# Nanobody mutations against a PadR-domain protein

A binder at this site has to fit two kinds of surface: helices that present aromatic and acidic side chains, and a proline-containing loop that runs into basic residues. The problem is to cover the nonpolar rings while leaving the charged groups solvated or suitably paired. The target is a transcription regulator PadR N-terminal domain-containing protein from Planctomycetota, possibly a single domain of it, and the binder is a nanobody. All structures and binding effects here are computed rather than measured, and may be mistaken.

Target: MNLQNWETQLRKGLLEIVILNFLRKGRSHGYEMVRVLKGIEGLEMREGNIYPILSRLQSDGLVSSTTESSQDGPPRKYFELTAKGNSALAEMNAHWDKIVLSIERVRGK

Starting nanobody: EVQLVESGGGLVQAGESLRLSCAASGSIAGADMLGWYRQPPGKQREGVAAIWLGDMLAYAESVKGRFAISKANAKNTVYLQMNSLRPEDTAVYYCKVERGKDKYWGQGTQVTVSS

Predicted structure:
Amino acid sequence: MNLQNWETQLRKGLLEIVILNFLRKGRSHGYEMVRVLKGIEGLEMREGNIYPILSRLQSDGLVSSTTESSQDGPPRKYFELTAKGNSALAEMNAHWDKIVLSIERVRGK
Amino acid sequence: EVQLVESGGGLVQAGESLRLSCAASGSIAGADMLGWYRQPPGKQREGVAAIWLGDMLAYAESVKGRFAISKANAKNTVYLQMNSLRPEDTAVYYCKVERGKDKYWGQGTQVTVSS
């Protein structure tokens, strides 16, 4: 078994819940979101996987975006959870907690 | 040090299209922001379009749906496709590249849209 491939598959399943939990704290500029999430060890998050996931979440109605411009700055796109997104995230977090407990039970911890 | 040279400006009539190019003397891959700004006559310079982290696009409301920013990393070039031009789009257009704390501006290219 290639450990790096296993880690990659594991992370693919987690990115949506990570992004949605990040937005639970408040709306965020996409640039800042990517910089913060890239700094989290073990997740290997990059703009190449974060941005497509945000686009899909927006298509699903879980996230919305607005664009704001300053007089002397470039335009910036902000993302935030919708009401549907908040509800979905609560269910996802509950499922995640159950998965974590199930895995620990098997490991004997 | 990166130098930026804009081209593609000119005189066009309302409703027509122009494509601006911004050639960089060095790599634009990995830039934090690639952007286009404009300075209308007698007004302050304003942001028009941006690519954040190579992939995330944002547009000023006044140009959304009419302008499209893009890039070709292999050519170290940033583009601005301007469709359905209006007289109020008349301005000197500048490109900008941000990488960390470094900010690079082009010299500007004039776009004039007659009614």
């Amino acid at each position: 078994m290639n450990l790096q491939n296993w880690e990659t598959q594991l992370r693919k399943g987690l990115l949506e819940i990570v992004i949605l939990n990040f937005l639970r704290k408040g709306r965020s500029h996409g640039y800042e979101m990517v910089r913060v999430l890239k700094g989290i060890e073990g997740l290997e998050m990059r703009e190449g996987n974060i941005y497509p996931i945000l686009s899909r979440l927006q298509s699903d109605g879980l996230v919305s975006s607005t664009t704001e411009s300053s007089q002397d700055g470039p335009p910036r796109k902000y993302f935030e959870l919708t009401a549907k997104g908040n509800s979905a995230l609560a269910e996802m977090n509950a499922h995640w907690d159950k998965i974590v407990l199930s895995i620990e039970r098997v490991r004997g911890k | 040090e990166v130098q930026l040279v804009e081209s593609g400006g000119g005189l066009v009539q309302a409703g027509e299209s122009l494509r601006l190019s911004c050639a960089a003397s060095g790599s634009i891959a990995g830039a934090d922001m690639l952007g286009w700004y404009r300075q209308p006559p007698g007004k302050q310079r304003e942001g028009v379009a941006a690519i954040w982290l190579g992939d995330m696009l944002a547009y000023a409301e006044s140009v959304k749906g009419r302008f499209a920013i893009s890039k070709a990393n292999a050519k170290n070039t940033v583009y601005l496709q301007m469709n359905s031009l209006r007289p109020e789009d008349t301005a000197v257009y500048y490109c900008k590249v941000e990488r960390g704390k470094d900010k690079y501006w082009g010299q500007g290219t004039q776009v004039t849209v007659s009614s």

Numbering is sequential along each chain, not by an antibody scheme. At the start, the binder's CDR2 supplies most of the interface. Its Trp52 lies against target His29, Tyr31, Pro74 and Arg76 and hydrogen-bonds to the backbone of Pro75. Each step mutates the working design, the best so far, and is compared with it.

## 1. Asp32Asn and Tyr59Arg

Together, these mutations are expected to hurt. Binder Asp32, in CDR1, rests on target Tyr31, while Tyr59, in CDR2, only grazes target Thr67 and Pro75. The variant has no reliable modelled pose. Both changes add net positive charge, which may suit the target's basic stretch poorly, but their effects cannot be separated. Neither is kept.

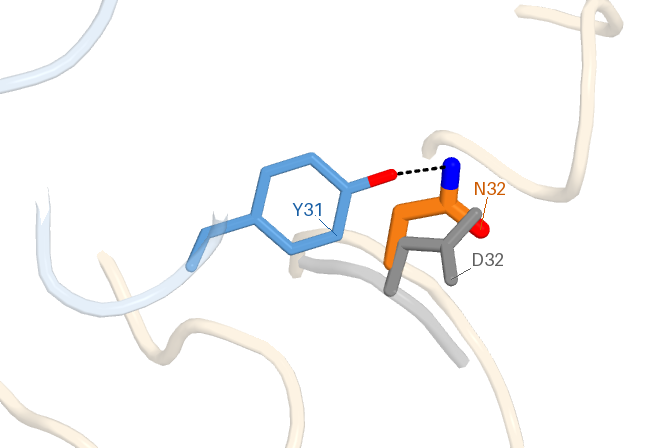
Asp32Asn beside target Tyr31, with the old side chain gray, the new one orange and target residues blue. These views use one predicted model apiece and draw its polar contacts as dashes; the description keeps to bonds found in a majority of the models.

## 2. Met33Phe and Trp52His

This pair is expected to hurt. Binder Met33, in CDR1, contacts target Pro74, and Trp52 bridges target Tyr31 and the proline loop. No dependable binding mode emerges afterwards. Histidine may cover too little of that surface, or the rigid phenylalanine may fit worse than flexible methionine. Both are dropped.

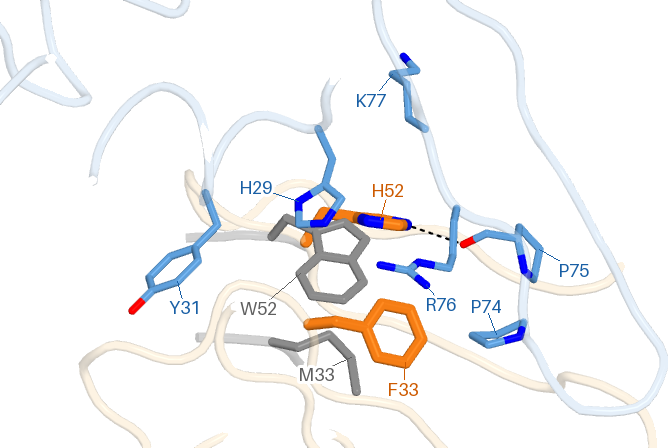
Trp52His and Met33Phe with target His29, Tyr31 and Pro74 to Lys77.

## 3. Leu57Phe and Tyr59Glu

The combination is expected to help, and it becomes the working design. Both CDR2 positions remain peripheral, with residue 57 brushing target Lys77 and residue 59 brushing target Thr67 and Pro75. Elsewhere, binder Asp32 gains a hydrogen bond to target Tyr31, and binder Leu53 leaves target Val34. Glutamate may complement the target's Arg76 and Lys77 at a distance, but the contacts do not single out either mutation.

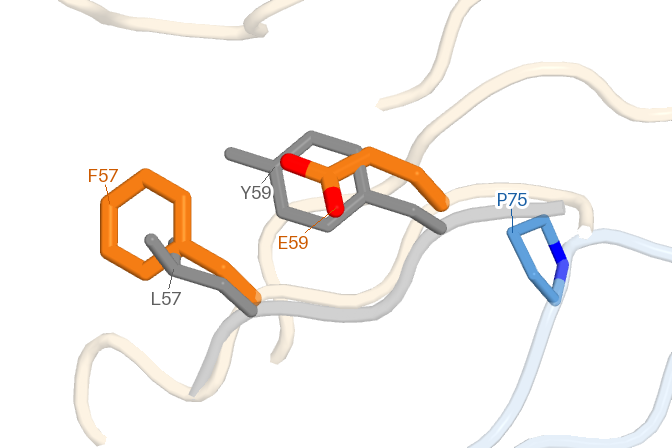
Tyr59Glu and Leu57Phe with target Pro75.

## 4. Ala50Glu

Ala50Glu is expected to hurt greatly. The methyl group of this CDR2 alanine sits against target Pro75, and with glutamate the complex cannot be modelled confidently. The likely cause is a lack of room, compounded by the cost of burying a carboxylate against a nonpolar ring. Alanine stays.

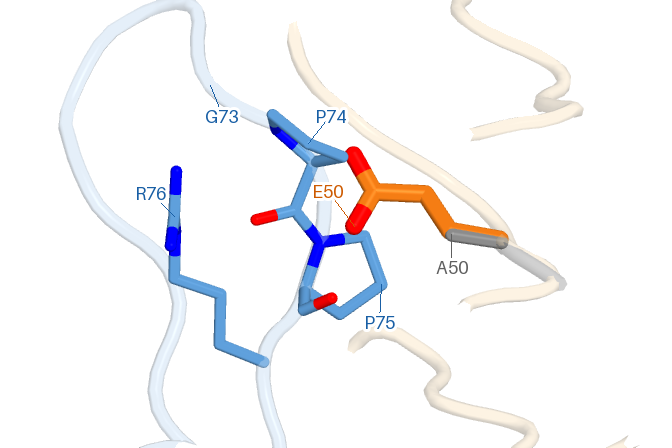
Ala50Glu laid onto the earlier design's pose, with target Gly73, Pro74, Pro75 and Arg76.

## 5. Ala50Phe and Phe57Tyr

These mutations are expected to hurt badly, and are discarded. One puts a large ring where binder Ala50 meets target Pro75; the other adds a hydroxyl where binder Phe57 skims target Lys77. The pose becomes uncertain. Crowding at position 50 would fit step 4, although the tyrosine may contribute.

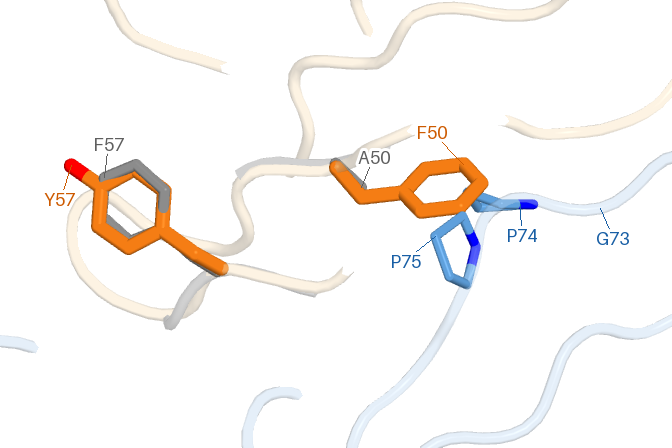
Ala50Phe and Phe57Tyr laid onto the earlier design's pose, with target Gly73, Pro74 and Pro75.

## 6. Gly54Met

On its own, Gly54Met is expected to hurt. The CDR2 glycine makes only glancing contact with target Glu47 and Tyr51, and the methionine variant finds no convincing placement. Glycine may permit a backbone turn that other residues resist, or there may be no space for a side chain. It is retained.

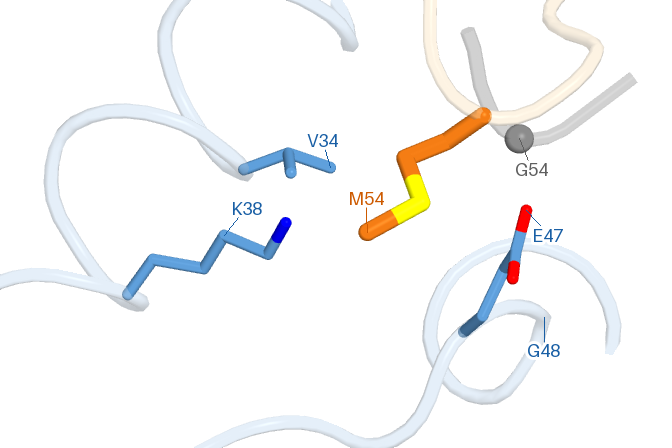
Gly54Met with target Val34, Lys38, Glu47 and Gly48.

## 7. Asp55Leu

Leucine at this CDR2 position is expected to hurt. Aspartate hardly reaches target Tyr51, whereas leucine lies against both it and target Glu47. Binder Leu53 also regains target Val34, while binder Asp32 loses its hydrogen bond to target Tyr31. The added packing brings no predicted benefit, perhaps because leucine shields the Glu47 carboxylate without giving it a polar partner. The mutation is not kept.

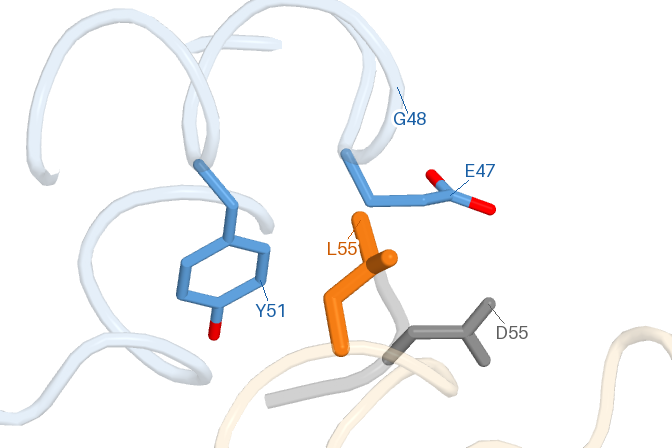
Asp55Leu with target Glu47, Gly48 and Tyr51.

## 8. Met56Glu and Ala58Val

These CDR2 mutations are expected to help, and both are carried forward. Methionine at 56 lies on target Gly30 and Tyr51; glutamate gives up Gly30 but stays on Tyr51 and hydrogen-bonds to it. Valine at 58 keeps alanine's contacts with target Pro75 and Arg76.

Nearby, binder Leu53 picks up target Val34 and Tyr51, and binder Asp55 settles against Tyr51 too. The bond from binder Asp32 to target Tyr31 is lost, as is binder Trp52's contact with target His29. A closer fit around Tyr51 plausibly outweighs these losses, though this step cannot divide the credit.

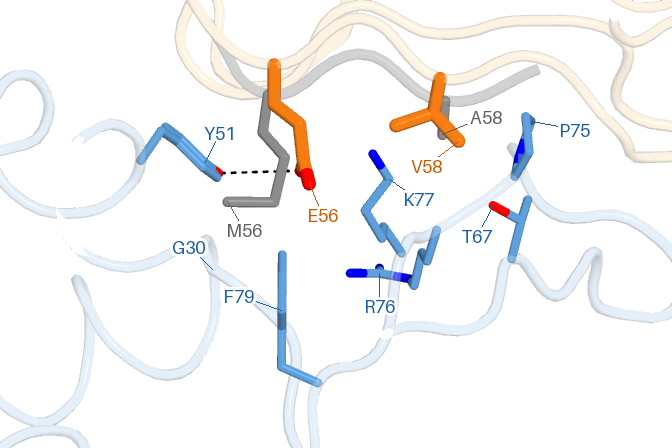
Met56Glu and Ala58Val with target Gly30, Tyr51, Thr67, Pro75, Arg76, Lys77 and Phe79.

## 9. Asp32Tyr and Ala50Ile

This pair is expected to hurt severely and is set aside. It enlarges the binder residues facing target Tyr31 and Pro75, respectively, and leaves no trustworthy pose. Acidic, aromatic and branched replacements for Ala50 have now all accompanied large predicted losses, which suggests a size limit, although only glutamate is tested alone.

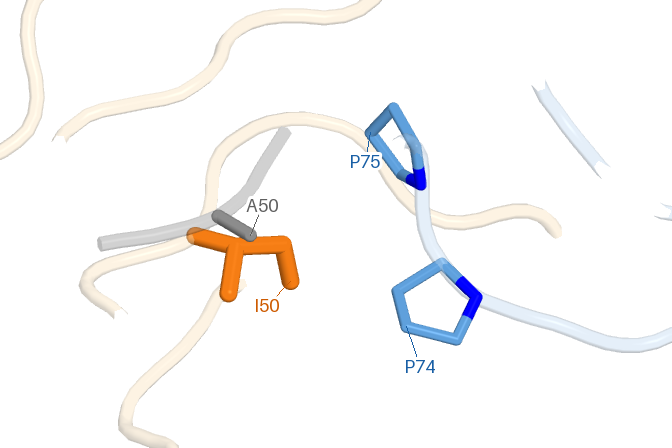
Ala50Ile with target Pro74 and Pro75.

## 10. Asp32Val and Glu59Trp

Combined, these mutations are expected to hurt a great deal. Binder Val32 still rests on target Tyr31, and Trp59 touches target Thr67 and Pro75 as lightly as glutamate does, so the contacts do not explain the result. The removal of two negative charges is a possible cause. Both acidic residues stay.

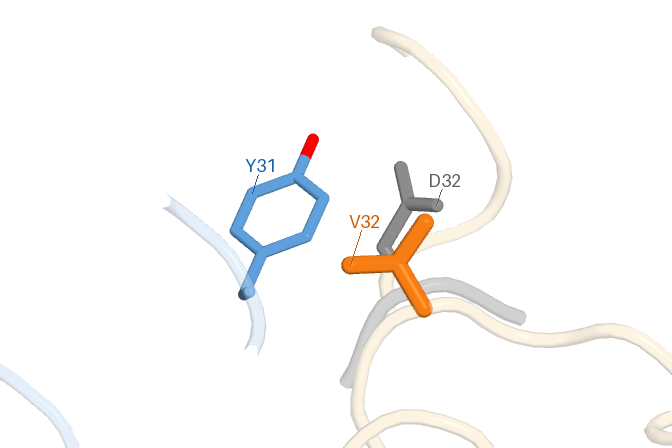
Asp32Val with target Tyr31.

## 11. Glu59Lys

Reversing this charge is expected to hurt. Like glutamate, the binder's lysine only skims target Thr67 and Pro75. With contacts unchanged, a longer-range effect seems likely, such as repulsion from target Arg76 and Lys77. That reading also fits the arginine in step 1 and the glutamate in step 3. Glu59 remains.

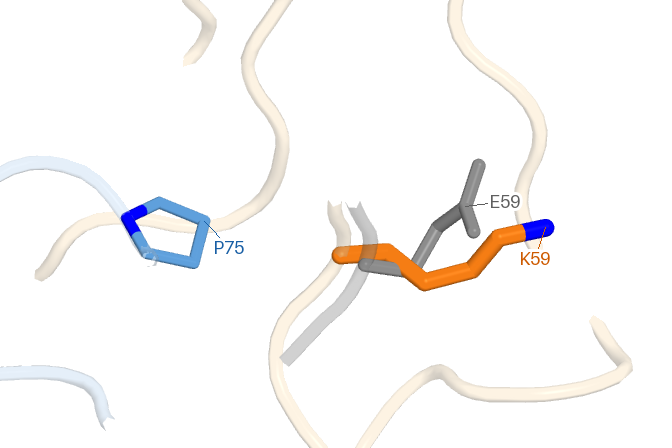
Glu59Lys with target Pro75.

## 12. Asp32Leu and Leu53Tyr

The two are expected to hurt substantially, and neither is adopted. Binder Leu53, in CDR2, nestles among target Tyr31, Val34, Glu47 and Tyr51, with binder Asp32 also on Tyr31. The variant cannot be placed with confidence. Tyrosine may be too large for leucine's niche, but the loss of the aspartate could also be responsible.

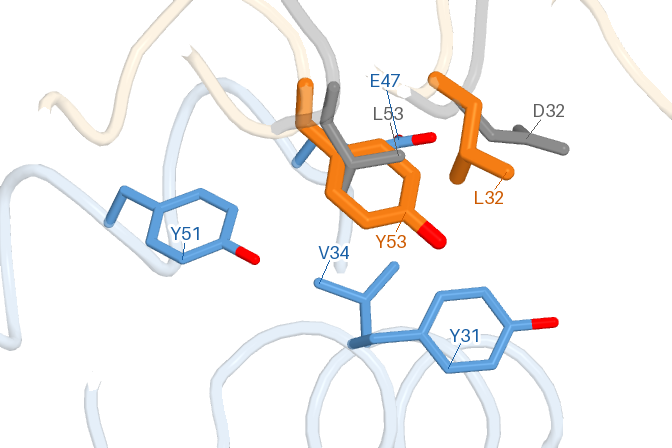
Leu53Tyr and Asp32Leu with target Tyr31, Val34, Glu47 and Tyr51.

## 13. Leu53Met and Glu56Trp

These changes are expected to hurt heavily. Both binder residues contact target Tyr51 beforehand, and no reliable pose remains afterwards. Methionine alters the shape that fits the helical surface, while tryptophan replaces the hydrogen-bonding carboxylate with a bulky ring. Either could account for the result, and both are dropped.

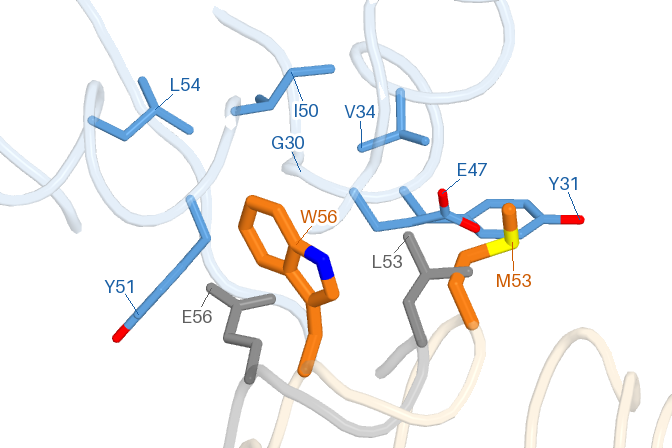
Leu53Met and Glu56Trp with target Gly30, Tyr31, Val34, Glu47, Ile50, Tyr51 and Leu54.

## 14. Glu56Met

Restoring methionine, with Val58 still in place, is expected to hurt greatly. Residue 56 again lies on target Gly30 and Tyr51, but the hydrogen bond disappears and binder Asp55 comes away from Tyr51. Added contacts, from binder Trp52 to target His29 and binder Val58 to target Lys77, do not compensate. This reversal isolates the value of Glu56, probably through its bond to Tyr51, and glutamate is kept.

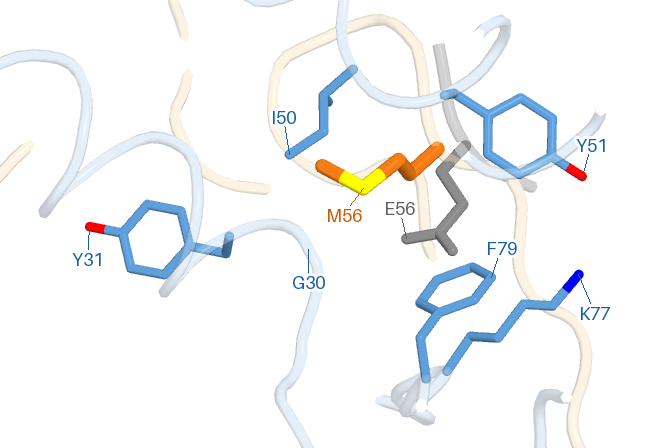
Glu56Met with target Gly30, Tyr31, Ile50, Tyr51, Lys77 and Phe79.

## 15. Trp52Tyr and Glu59Tyr

This pair is expected to hurt sharply and is not retained. Binder Trp52 spans target Tyr31, Pro74 and Arg76 and bonds to the Pro75 backbone, while Glu59 sits at the rim. The variant's placement is uncertain. Like histidine in step 2, tyrosine may fail to reproduce the indole's breadth and bonding geometry, but the lost charge at 59 confounds the comparison.

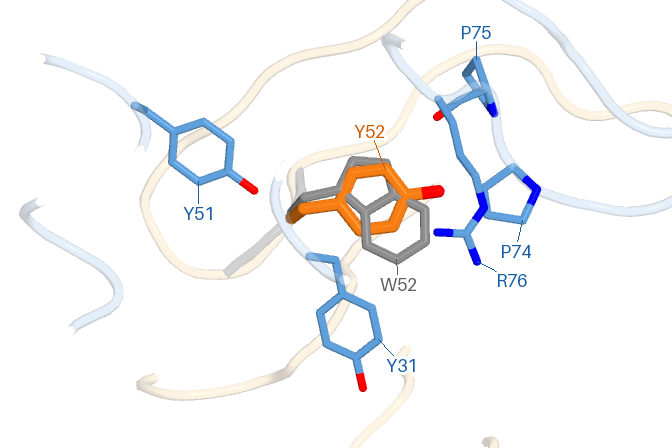
Trp52Tyr laid onto the earlier design's pose, with target Tyr31, Tyr51, Pro74, Pro75 and Arg76.

## 16. Asp55Arg

Asp55Arg is expected to help, and it joins the working design. The binder's aspartate contacts target Tyr51; arginine keeps that contact and extends to target Glu47. Leucine reaches the same residues in step 7 with the opposite outcome, albeit in an earlier design. The difference is plausibly charge, since arginine complements Glu47, although no salt bridge is identified in the model.

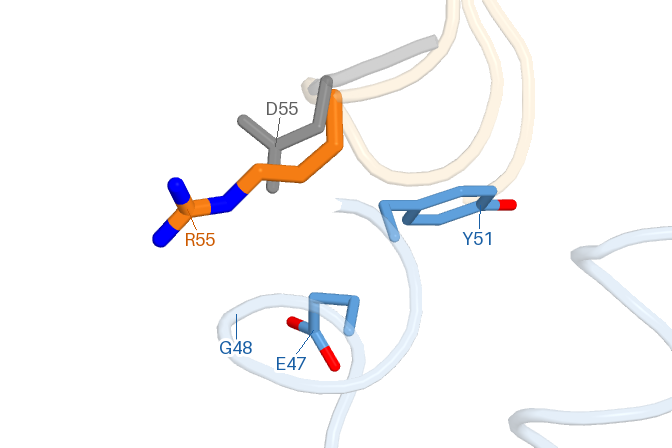
Asp55Arg with target Glu47, Gly48 and Tyr51.

## 17. Asp32Phe and Leu53Ile

Together these are expected to hurt considerably, and both are discarded. Binder Asp32 and Leu53 each touch target Tyr31, with Leu53 also reaching target Val34, Glu47 and Tyr51. The variant yields no dependable pose. Isoleucine branches closer to the backbone and may fit differently, or phenylalanine may crowd Tyr31.

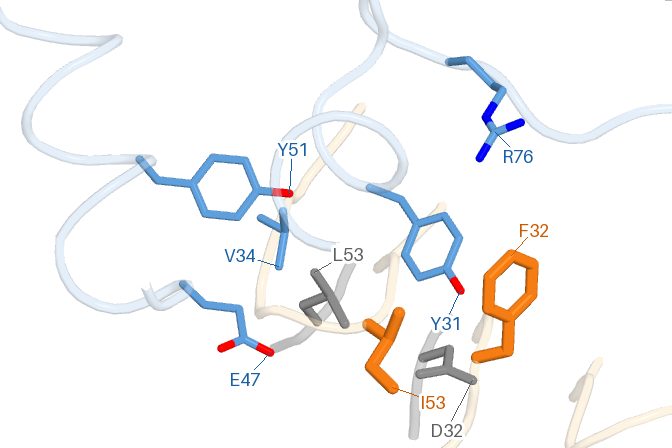
Leu53Ile and Asp32Phe with target Tyr31, Val34, Glu47, Tyr51 and Arg76.

## The final design

The best design overall comes from step 16 and carries Asp55Arg, Met56Glu, Leu57Phe, Ala58Val and Tyr59Glu, all in CDR2. It is predicted to bind far better than the starting nanobody, with a confidently modelled interface.

Final nanobody: EVQLVESGGGLVQAGESLRLSCAASGSIAGADMLGWYRQPPGKQREGVAAIWLGREFVEAESVKGRFAISKANAKNTVYLQMNSLRPEDTAVYYCKVERGKDKYWGQGTQVTVSS

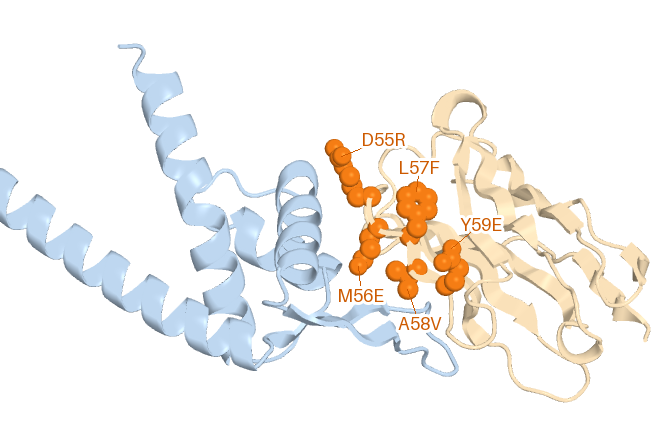
The final complex, with the target pale blue, the binder pale orange and side chains that differ from the start as orange spheres.

## What this target wants

On the helical surface, the predictions favor a hydrogen-bonding glutamate at binder position 56 for target Tyr51, arginine at 55 beside target Glu47, and glycine at 54. Along the proline loop, they favor a small residue at binder position 50 against target Pro75, and glutamate over lysine at 59. Single mutations support each of these choices.

The predictions also favor keeping binder Trp52 between target Tyr31 and the loop, Leu53 against the helices, and Asp32 on Tyr31, though these are only ever changed alongside another residue. Phe57 and Val58 belong to favorable pairs, with no separate evidence of benefit. Binder Met33 and framework Tyr37 cover target Pro74, and framework Gln44 hydrogen-bonds to target Gln71 in the final model.

The changes to avoid are added bulk at binder positions 50 and 54, positive charge at 59, and nonpolar side chains at 55 and 56, where suitable polar partners are predicted to matter more than extra packing.